Editing a minibinder against a universal stress protein

The surface this binder covered joins two kinds of structure: helices bearing acidic and aromatic side chains, and neighbouring strands with hydrophobic residues and an arginine. It belongs to a universal stress protein from a candidate division WOR-3 bacterium. Nothing here was measured; every structure and every shift in binding was a computed prediction.

Target sequence: MKKILLYLNEAQKETIELALMLAQTFSSRLYVLFCLNSDKIKDEETKDRLEDEGWQKLYDVEEKAFQREIKVSLLFFEGKPENLIYELTKSYEVDTIILNSLAELNLLELINKNKAKTIILK

Starting binder, 93 residues: MSEEEREELREFLEELAEGLEREIERIAEQIREIDRIAQEVLRSYAENGGENAEEVAAILEVLGSLRRFLRREQRYLLQQEALARIQANRASQ

The two are predicted to dock like this:
């Protein structure tokens, strides 16, 4: 387990802590992904606020990773989460994906598309 | 595009992404130093019984502005790095 992708949307504290614990235990590099679904957003003020909230969530994980001496990279993208996870997993050669079951993802699509091991936490 | 040209593009994009990663890390280090300075300013203010509150607030405002600027630059570079790596991966296919 060398490279872990944490899908941050809808992630609970326990999901984030699992990702941090695994990255610390295996000396893994942690990639933290926040996805913004702009299809649901109709005005620029709401989009800016959600972007800022998403970045703040990313920064909160970065701080926790730094305190544990975990190498972390933050990723923020607009688009369909399944596509973004697939592209980023391939591009960064991620071997482990951690996500929360409440994320409303097509889990079968993710598992079938990605060679990486997927860990799903409630 | 030939296979040789694809390999050259891939290598260029990976080198670009590595350079962006290093710059992102430098910015992260600068942000941490700002946070350390801000904490020291607050600690000193508390130790002095709250003297010079207006000066302390002005210093913290300047540090906050610089921090916000650096975070904005970091966000841009993070997105450029990820795009470069995605394009490098596509060039290898």
């Amino acid at each position: 387990m060398k490279k872990i992708l944490l899908y941050l949307n809808e992630a609970q504290k326990e999901t984030i802590e699992l990702a941090l614990m695994l990255a610390q235990t295996f000396s893994s590099r942690l990639y933290v992904l926040f996805c913004l679904n702009s299809d649901k957003i109709k005005d620029e003020e709401t989009k800016d606020r959600l972007e800022d909230e998403g970045w703040q969530k990313l920064y909160d994980v970065e701080e926790k990773a730094f305190q544990r001496e975990i190498k972390v990279s933050l990723l923020f993208f607009e688009g369909k989460p399944e596509n973004l996870i697939y592209e980023l997993t391939k591009s960064y050669e991620v071997d482990t994906i951690i996500l929360n079951s409440l994320a409303e993802l097509n889990l079968l699509e993710l598992i079938n598309k990605n060679k990486a091991k997927t860990i799903i936490l409630k | 595009m030939s296979e040789e040209e694809r390999e050259e593009l891939r290598e260029f994009l990976e080198e670009l992404a590595e350079g962006l990663e290093r710059e992102i890390e430098r910015i992260a280090e600068q942000i941490r130093e700002i946070d350390r300075i801000a904490q020291e300013v607050l600690r000193s203010y508390a130790e002095n019984g709250g003297e010079n509150a207006e000066e302390v607030a002005a210093i913290l405002e300047v540090l906050g502005s610089l921090r916000r600027f650096l975070r904005r630059e970091q966000r841009y570079l993070l997105q450029q790095e990820a795009l470069a790596r995605i394009q490098a991966n596509r060039a290898s296919q």

At the start, the binder's second helix made most of the contact, running from the target's Y59 and E62, past F77, to E87 and Y92. Its first helix reached the target's R29 and F66. Each mutant was made by editing the best binder so far, the current lead, and was compared with it.

1. R71W replaced a second-helix arginine that lay against the target's Y59 and formed a salt bridge with its E62. Predicted affinity decreased sharply. The mutant could not be placed on the target with confidence, so the lost charge and added bulk were only possible explanations.

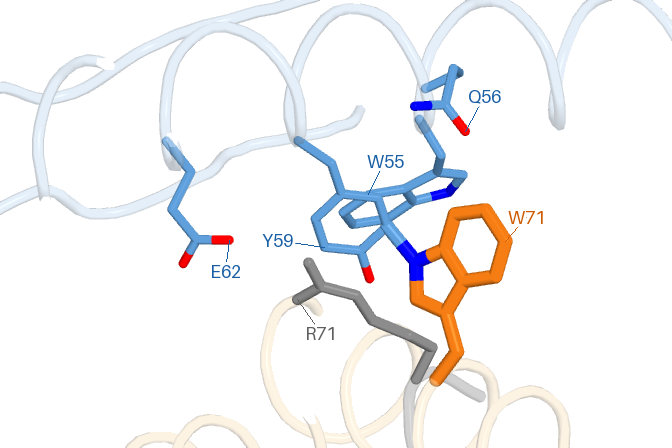
R71W near target W55, Q56, Y59 and E62, with the old side chain gray, the new one orange and target residues blue. Throughout, dashed lines are the polar contacts of just the one model drawn; a bond that most other predictions lack is treated as absent in the text.

2. Q74R changed a second-helix glutamine that only grazed the target's Y59 and E62. The modelled interaction got stronger, and this mutant became the current lead. R74 formed a salt bridge with target E62 and a hydrogen bond to the backbone of target V72, suggesting that a longer, positive side chain suited this acidic spot. Some contacts elsewhere were lost, while binder E25 and R67 gained salt bridges to target R29 and E63, respectively.

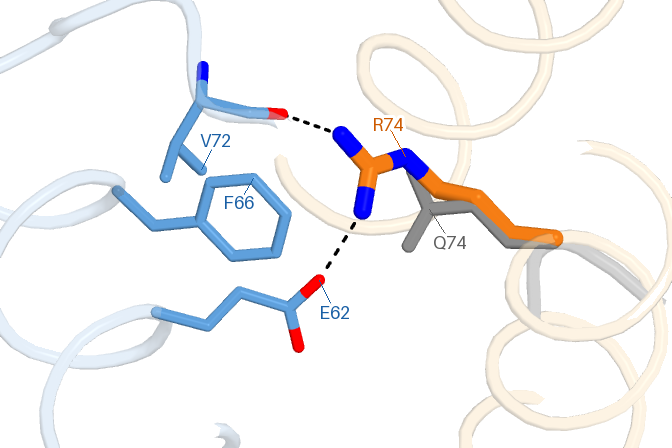
Q74R with target E62, F66 and V72, the old binder superimposed on the new pose.

3. I24A+E25D shortened adjacent first-helix residues. I24 had no lasting contact with the target, while E25 paired with target R29. Predicted affinity increased greatly, and both edits were carried forward. D25 kept the salt bridge and A24 stayed out of contact, but binder E21 now rested against target R29 and hydrogen-bonded to target Y31, and binder R32 regained target F66. Smaller side chains may have let the helix settle better, though neither edit could be credited alone.

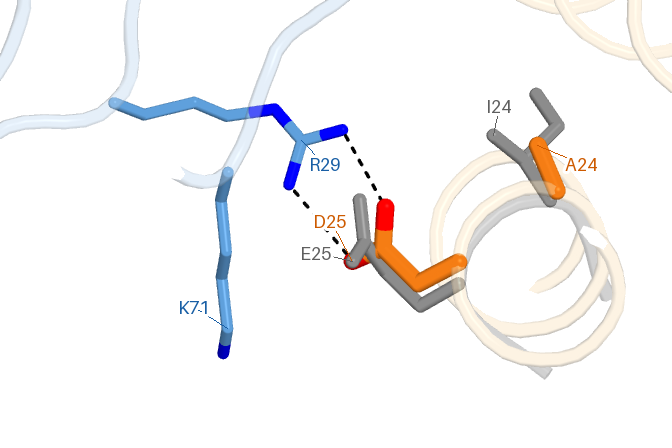
I24A+E25D with target R29 and K71.

4. A28T+D35S+R71W involved both helices. On the first, A28 sat against target F66 and D35 lay near the like-charged target E63; on the second, R71 touched target Y59 and now paired with that E63. The combination was predicted to impair binding severely. T28 scarcely reached F66, S35 made no stable contact, and W71 lay against target E62 and F66. Both R71's and binder R67's salt bridges to E63 were gone, which may have outweighed any relief of repulsion.

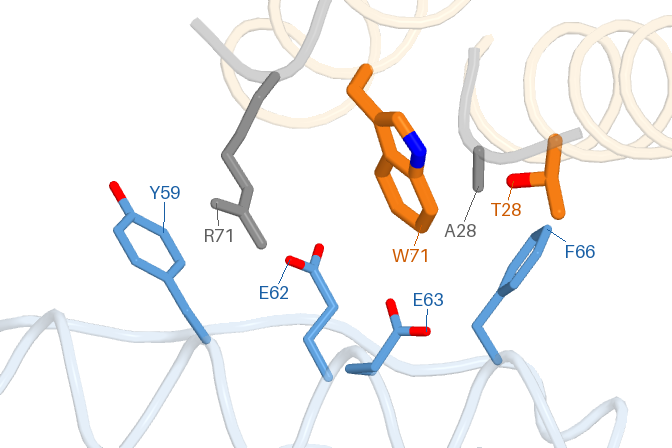
A28T and R71W with target Y59, E62, E63 and F66.

5. R74Q+R75P+R90K replaced three second-helix arginines: R74 held target E62 and the V72 backbone, R75 leaned on target W55, and R90 paired with target E87. The modelled interaction became much weaker. Q74 offered E62 only a hydrogen bond, P75 touched target W55 and Y59, and K90 hardly reached E87. Lost salt bridges and a proline's tendency to disrupt a helix were both plausible causes.

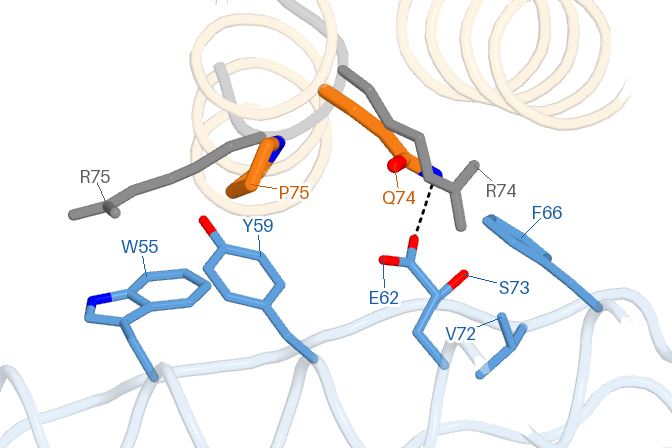
R74Q and R75P with target W55, Y59, E62, F66, V72 and S73.

6. A28M+I86S+R90Y altered the alanine facing target F66 and two residues late in the second helix: I86, resting on target F77 and E87, and R90, paired with E87. A large decrease in predicted affinity followed. M28 still met F66, but neither S86 nor Y90 kept hold of the target. The helix end had probably lost its anchoring, although a cost from methionine could not be excluded.

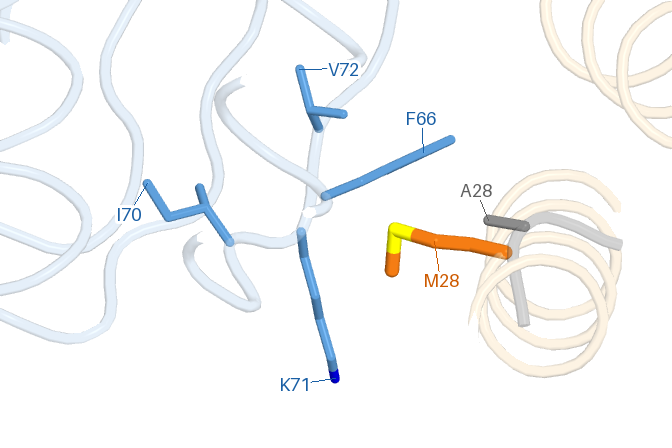
A28M with target F66, I70, K71 and V72.

7. R75Q+E81K+I86M ran along the second helix, where R75 touched target W55, E81 touched target Y92, and I86 touched target F77 and E87. These edits were predicted to impair binding greatly. No reliable pose emerged, so there were no new contacts to show whether the charge changes or the replacement of a branched side chain mattered more.

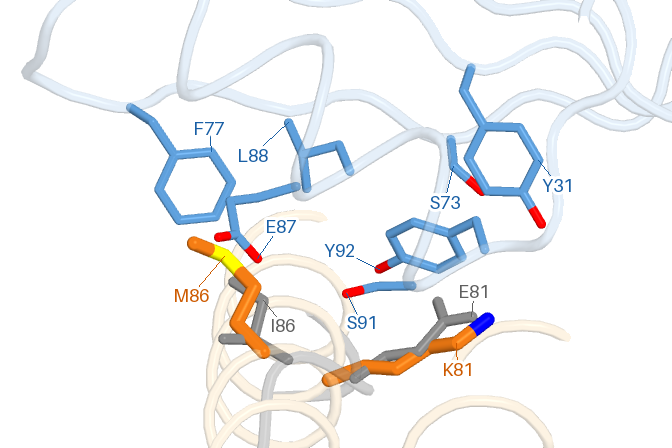
E81K and I86M with target Y31, S73, F77, E87, L88, S91 and Y92.

8. L16I exchanged a first-helix leucine, which had no persistent target contact, for its isomer. Predicted affinity stayed about the same, and the current lead was retained. I16 did not engage the target either, consistent with a conservative edit outside the interface.

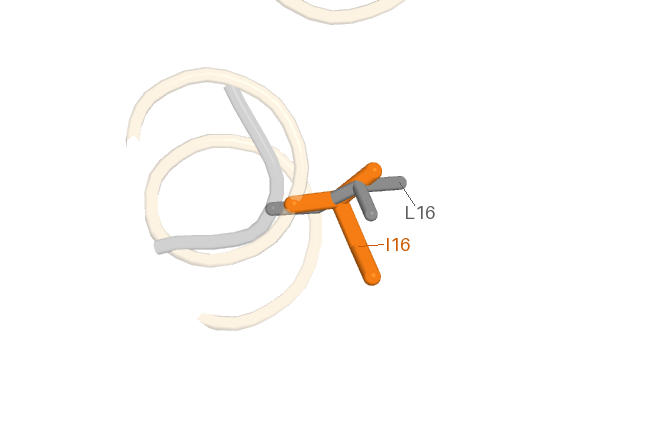
L16I, with no target residue near enough to draw.

9. R71W was next made alone in the current lead, where R71 lay on target Y59 and paired with target E63. The modelled interaction got weaker. W71 fitted against target W55 and Y59 and hydrogen-bonded to target E62. These new contacts apparently did not repay the loss of a positive charge beside an acidic helix.

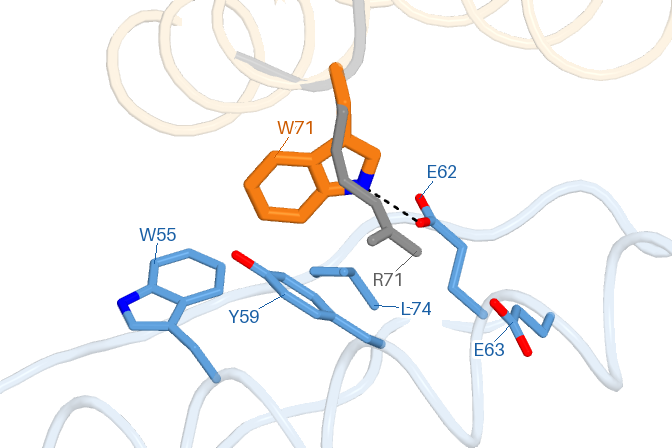
R71W with target W55, Y59, E62, E63 and L74.

10. R32K+E81R changed one residue on each helix. R32 had rested on target F66 and formed a salt bridge with target E69, while E81 had touched target Y92. Predicted affinity fell steeply, and the binder's placement was too uncertain to read contacts from. As in mutant 7, position 81 had turned positive, a suggestive parallel, but neither mutant isolated that edit.

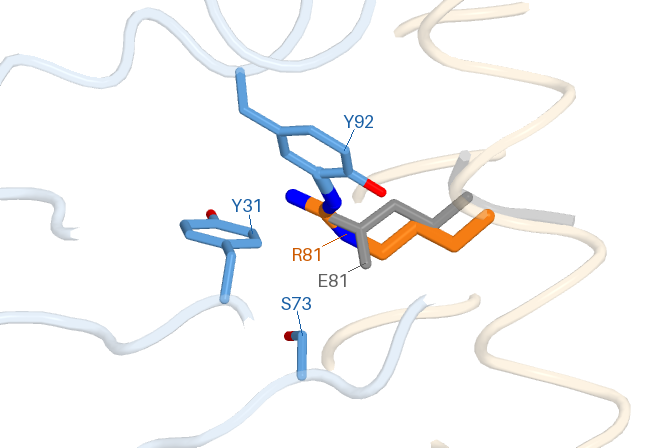
E81R with target Y31, S73 and Y92.

11. E21Y+E81D+I86V spanned the interface. E21 had paired with target R29 and hydrogen-bonded to target Y31, E81 had met target Y92, and I86 had met target F77 and E87. The result was a far weaker modelled interaction. Y21 touched and hydrogen-bonded to R29 but could not form a salt bridge, D81 hydrogen-bonded to Y92, and V86 only brushed target E87, L88 and S91. Lost charge pairing and looser packing may both have contributed.

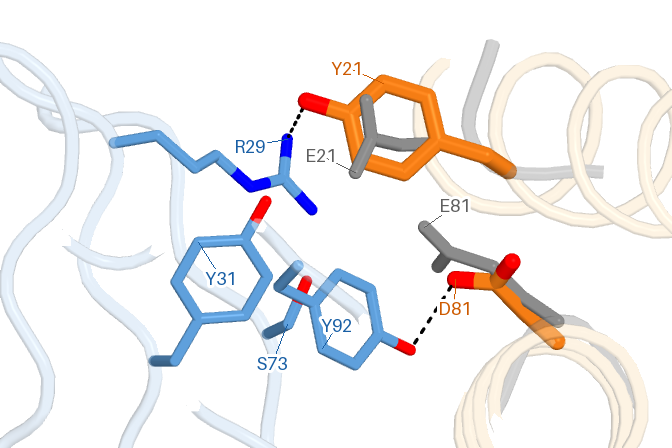
E21Y and E81D with target R29, Y31, S73 and Y92.

12. D25K reversed the charge of the first-helix aspartate paired with target R29. This single edit was predicted to impair binding severely. K25 found no steady partner, binder E21 lost its packing against R29 and its hydrogen bond to target Y31, and binder A28 left target F66. Repulsion from R29 probably loosened the first helix, and new contacts on the second did not compensate.

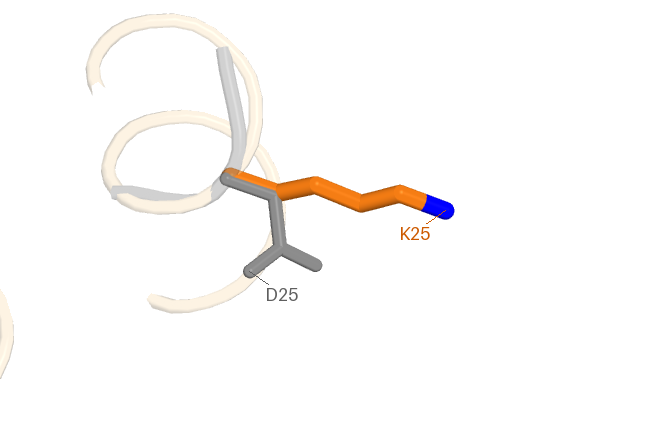
D25K, the old binder superimposed on the new pose, with no target residue near enough to draw.

13. D25R put arginine in place of the same partner of target R29. Predicted affinity again decreased greatly. R25 made no lasting contact, the binder shifted on the target, and the same first-helix contacts disappeared. Together, the lysine and arginine mutants suggested that this position needed to complement the positive charge of R29.

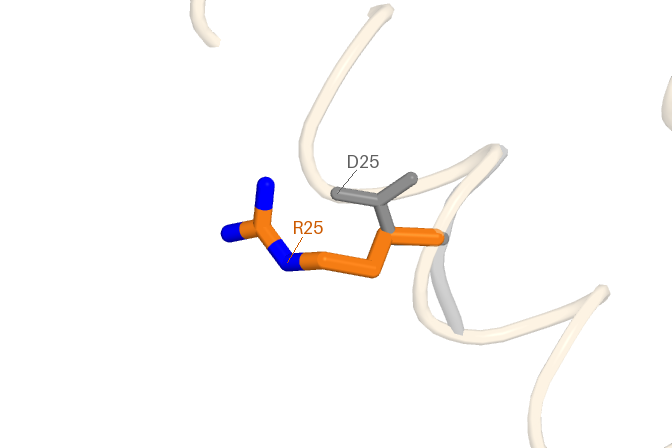
D25R, the old binder superimposed on the new pose, with no target residue within drawing range.

14. A38V+G64Y+Q79H changed A38 on the first helix and G64 on the second, neither in steady contact with the target, along with Q79, which skimmed target F76 and F77. The set was predicted to improve binding, and all three edits entered the current lead. H79 settled against F77, while V38 and Y64 stayed off the target. Ring packing was a plausible reason, but effects of the other edits on the binder's own fold could not be separated from it.

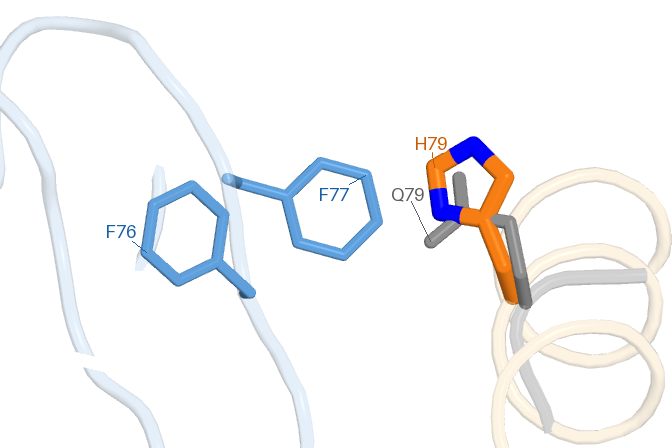
Q79H with target F76 and F77.

15. R71W was applied to this new lead, whose R71 still touched target Y59 and paired with target E63. Predicted affinity decreased. As in mutant 9, W71 lay against target W55 and Y59 and hydrogen-bonded to target E62, and again aromatic packing seemed a poor trade for the salt bridge.

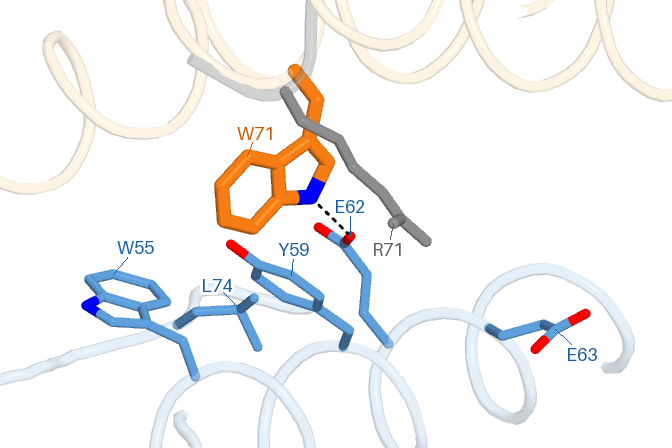
R71W with target W55, Y59, E62, E63 and L74.

16. R71Q+L78Q replaced that same arginine and a second-helix leucine resting on S73 in a target strand. The modelled interaction weakened greatly. Q71 stayed on target Y59 and hydrogen-bonded to target E62, while Q78 kept S73 and hydrogen-bonded to the backbone of target V72 and L74. However, position 71's salt bridge was gone, as was the bond from binder E21 to target Y31. Polar groups must shed water to pair at an interface, so the new bonds may have gained little.

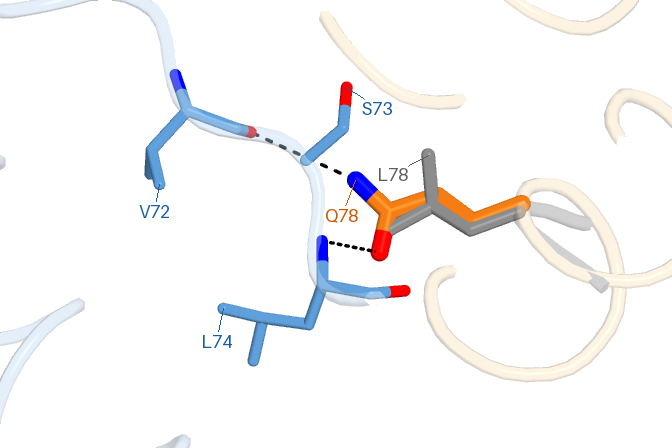
L78Q with target V72, S73 and L74.

17. L78E+H79E placed glutamates where L78 touched target S73 and H79 touched target F77. The pair was predicted to impair binding. E78 kept S73 and hydrogen-bonded to the backbone of target L74, but E79 left F77 and only grazed target W55. Binder E21 again lost its bond to target Y31. The cost may have come from lost ring packing, or from setting charges against largely hydrophobic strand residues.

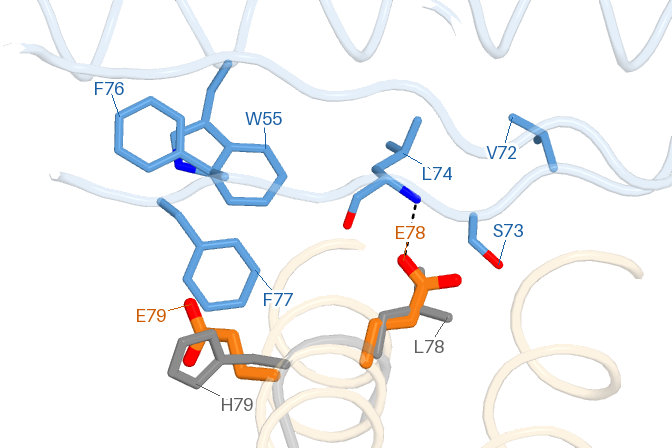
L78E+H79E with target W55, V72, S73, L74, F76 and F77.

The best design was mutant 14, which carried I24A+E25D+A38V+G64Y+Q74R+Q79H. Its predicted affinity was far higher than that of the starting binder, and its interface was modelled with confidence.

Final binder: MSEEEREELREFLEELAEGLEREADRIAEQIREIDRIVQEVLRSYAENGGENAEEVAAILEVLYSLRRFLRRERRYLLHQEALARIQANRASQ

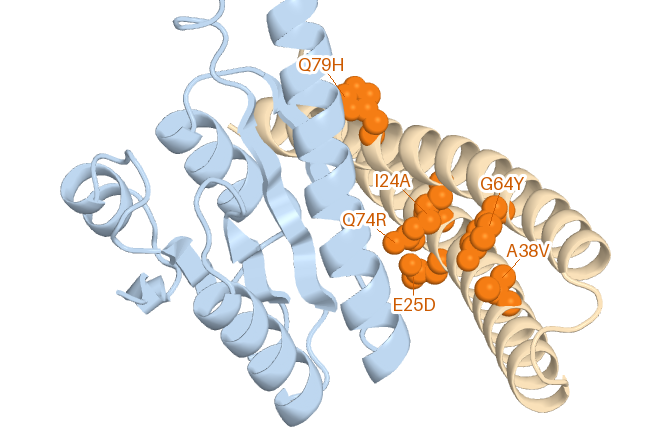
The final complex, with the target pale blue, the binder pale orange and side chains that differ from the start as orange spheres.

The predictions favored a binder that matched the target's charges patch by patch. On the first helix, that meant acidic residues at 21 and 25 facing target R29, with E21 also bonding to target Y31, and A28, I31 and R32 gathered around target F66. On the second helix, it meant arginines at 67, 71 and 74 facing target E62 and E63, with R75 lying on target W55. Single edits gave the clearest evidence for positions 25, 71 and 74.

Farther along, the favored binder relied mostly on packing: L78 on target S73, the H79 ring, small A82 and branched I86 around target F77, and E81, R85 and N89 along target K90 to Y92. Binder R90 added a salt bridge to target E87. These preferences were less certain, since the positions were edited only in combination or not at all.

The predictions argued against a positive charge at 25 and tryptophan at 71. More tentatively, they disfavored proline at 75, polar replacements for L78, a positive charge at 81 and smaller side chains at 86. Extra hydrogen bonds or aromatic contacts did not raise predicted affinity in the mutants that gave up a salt-bridging side chain to get them.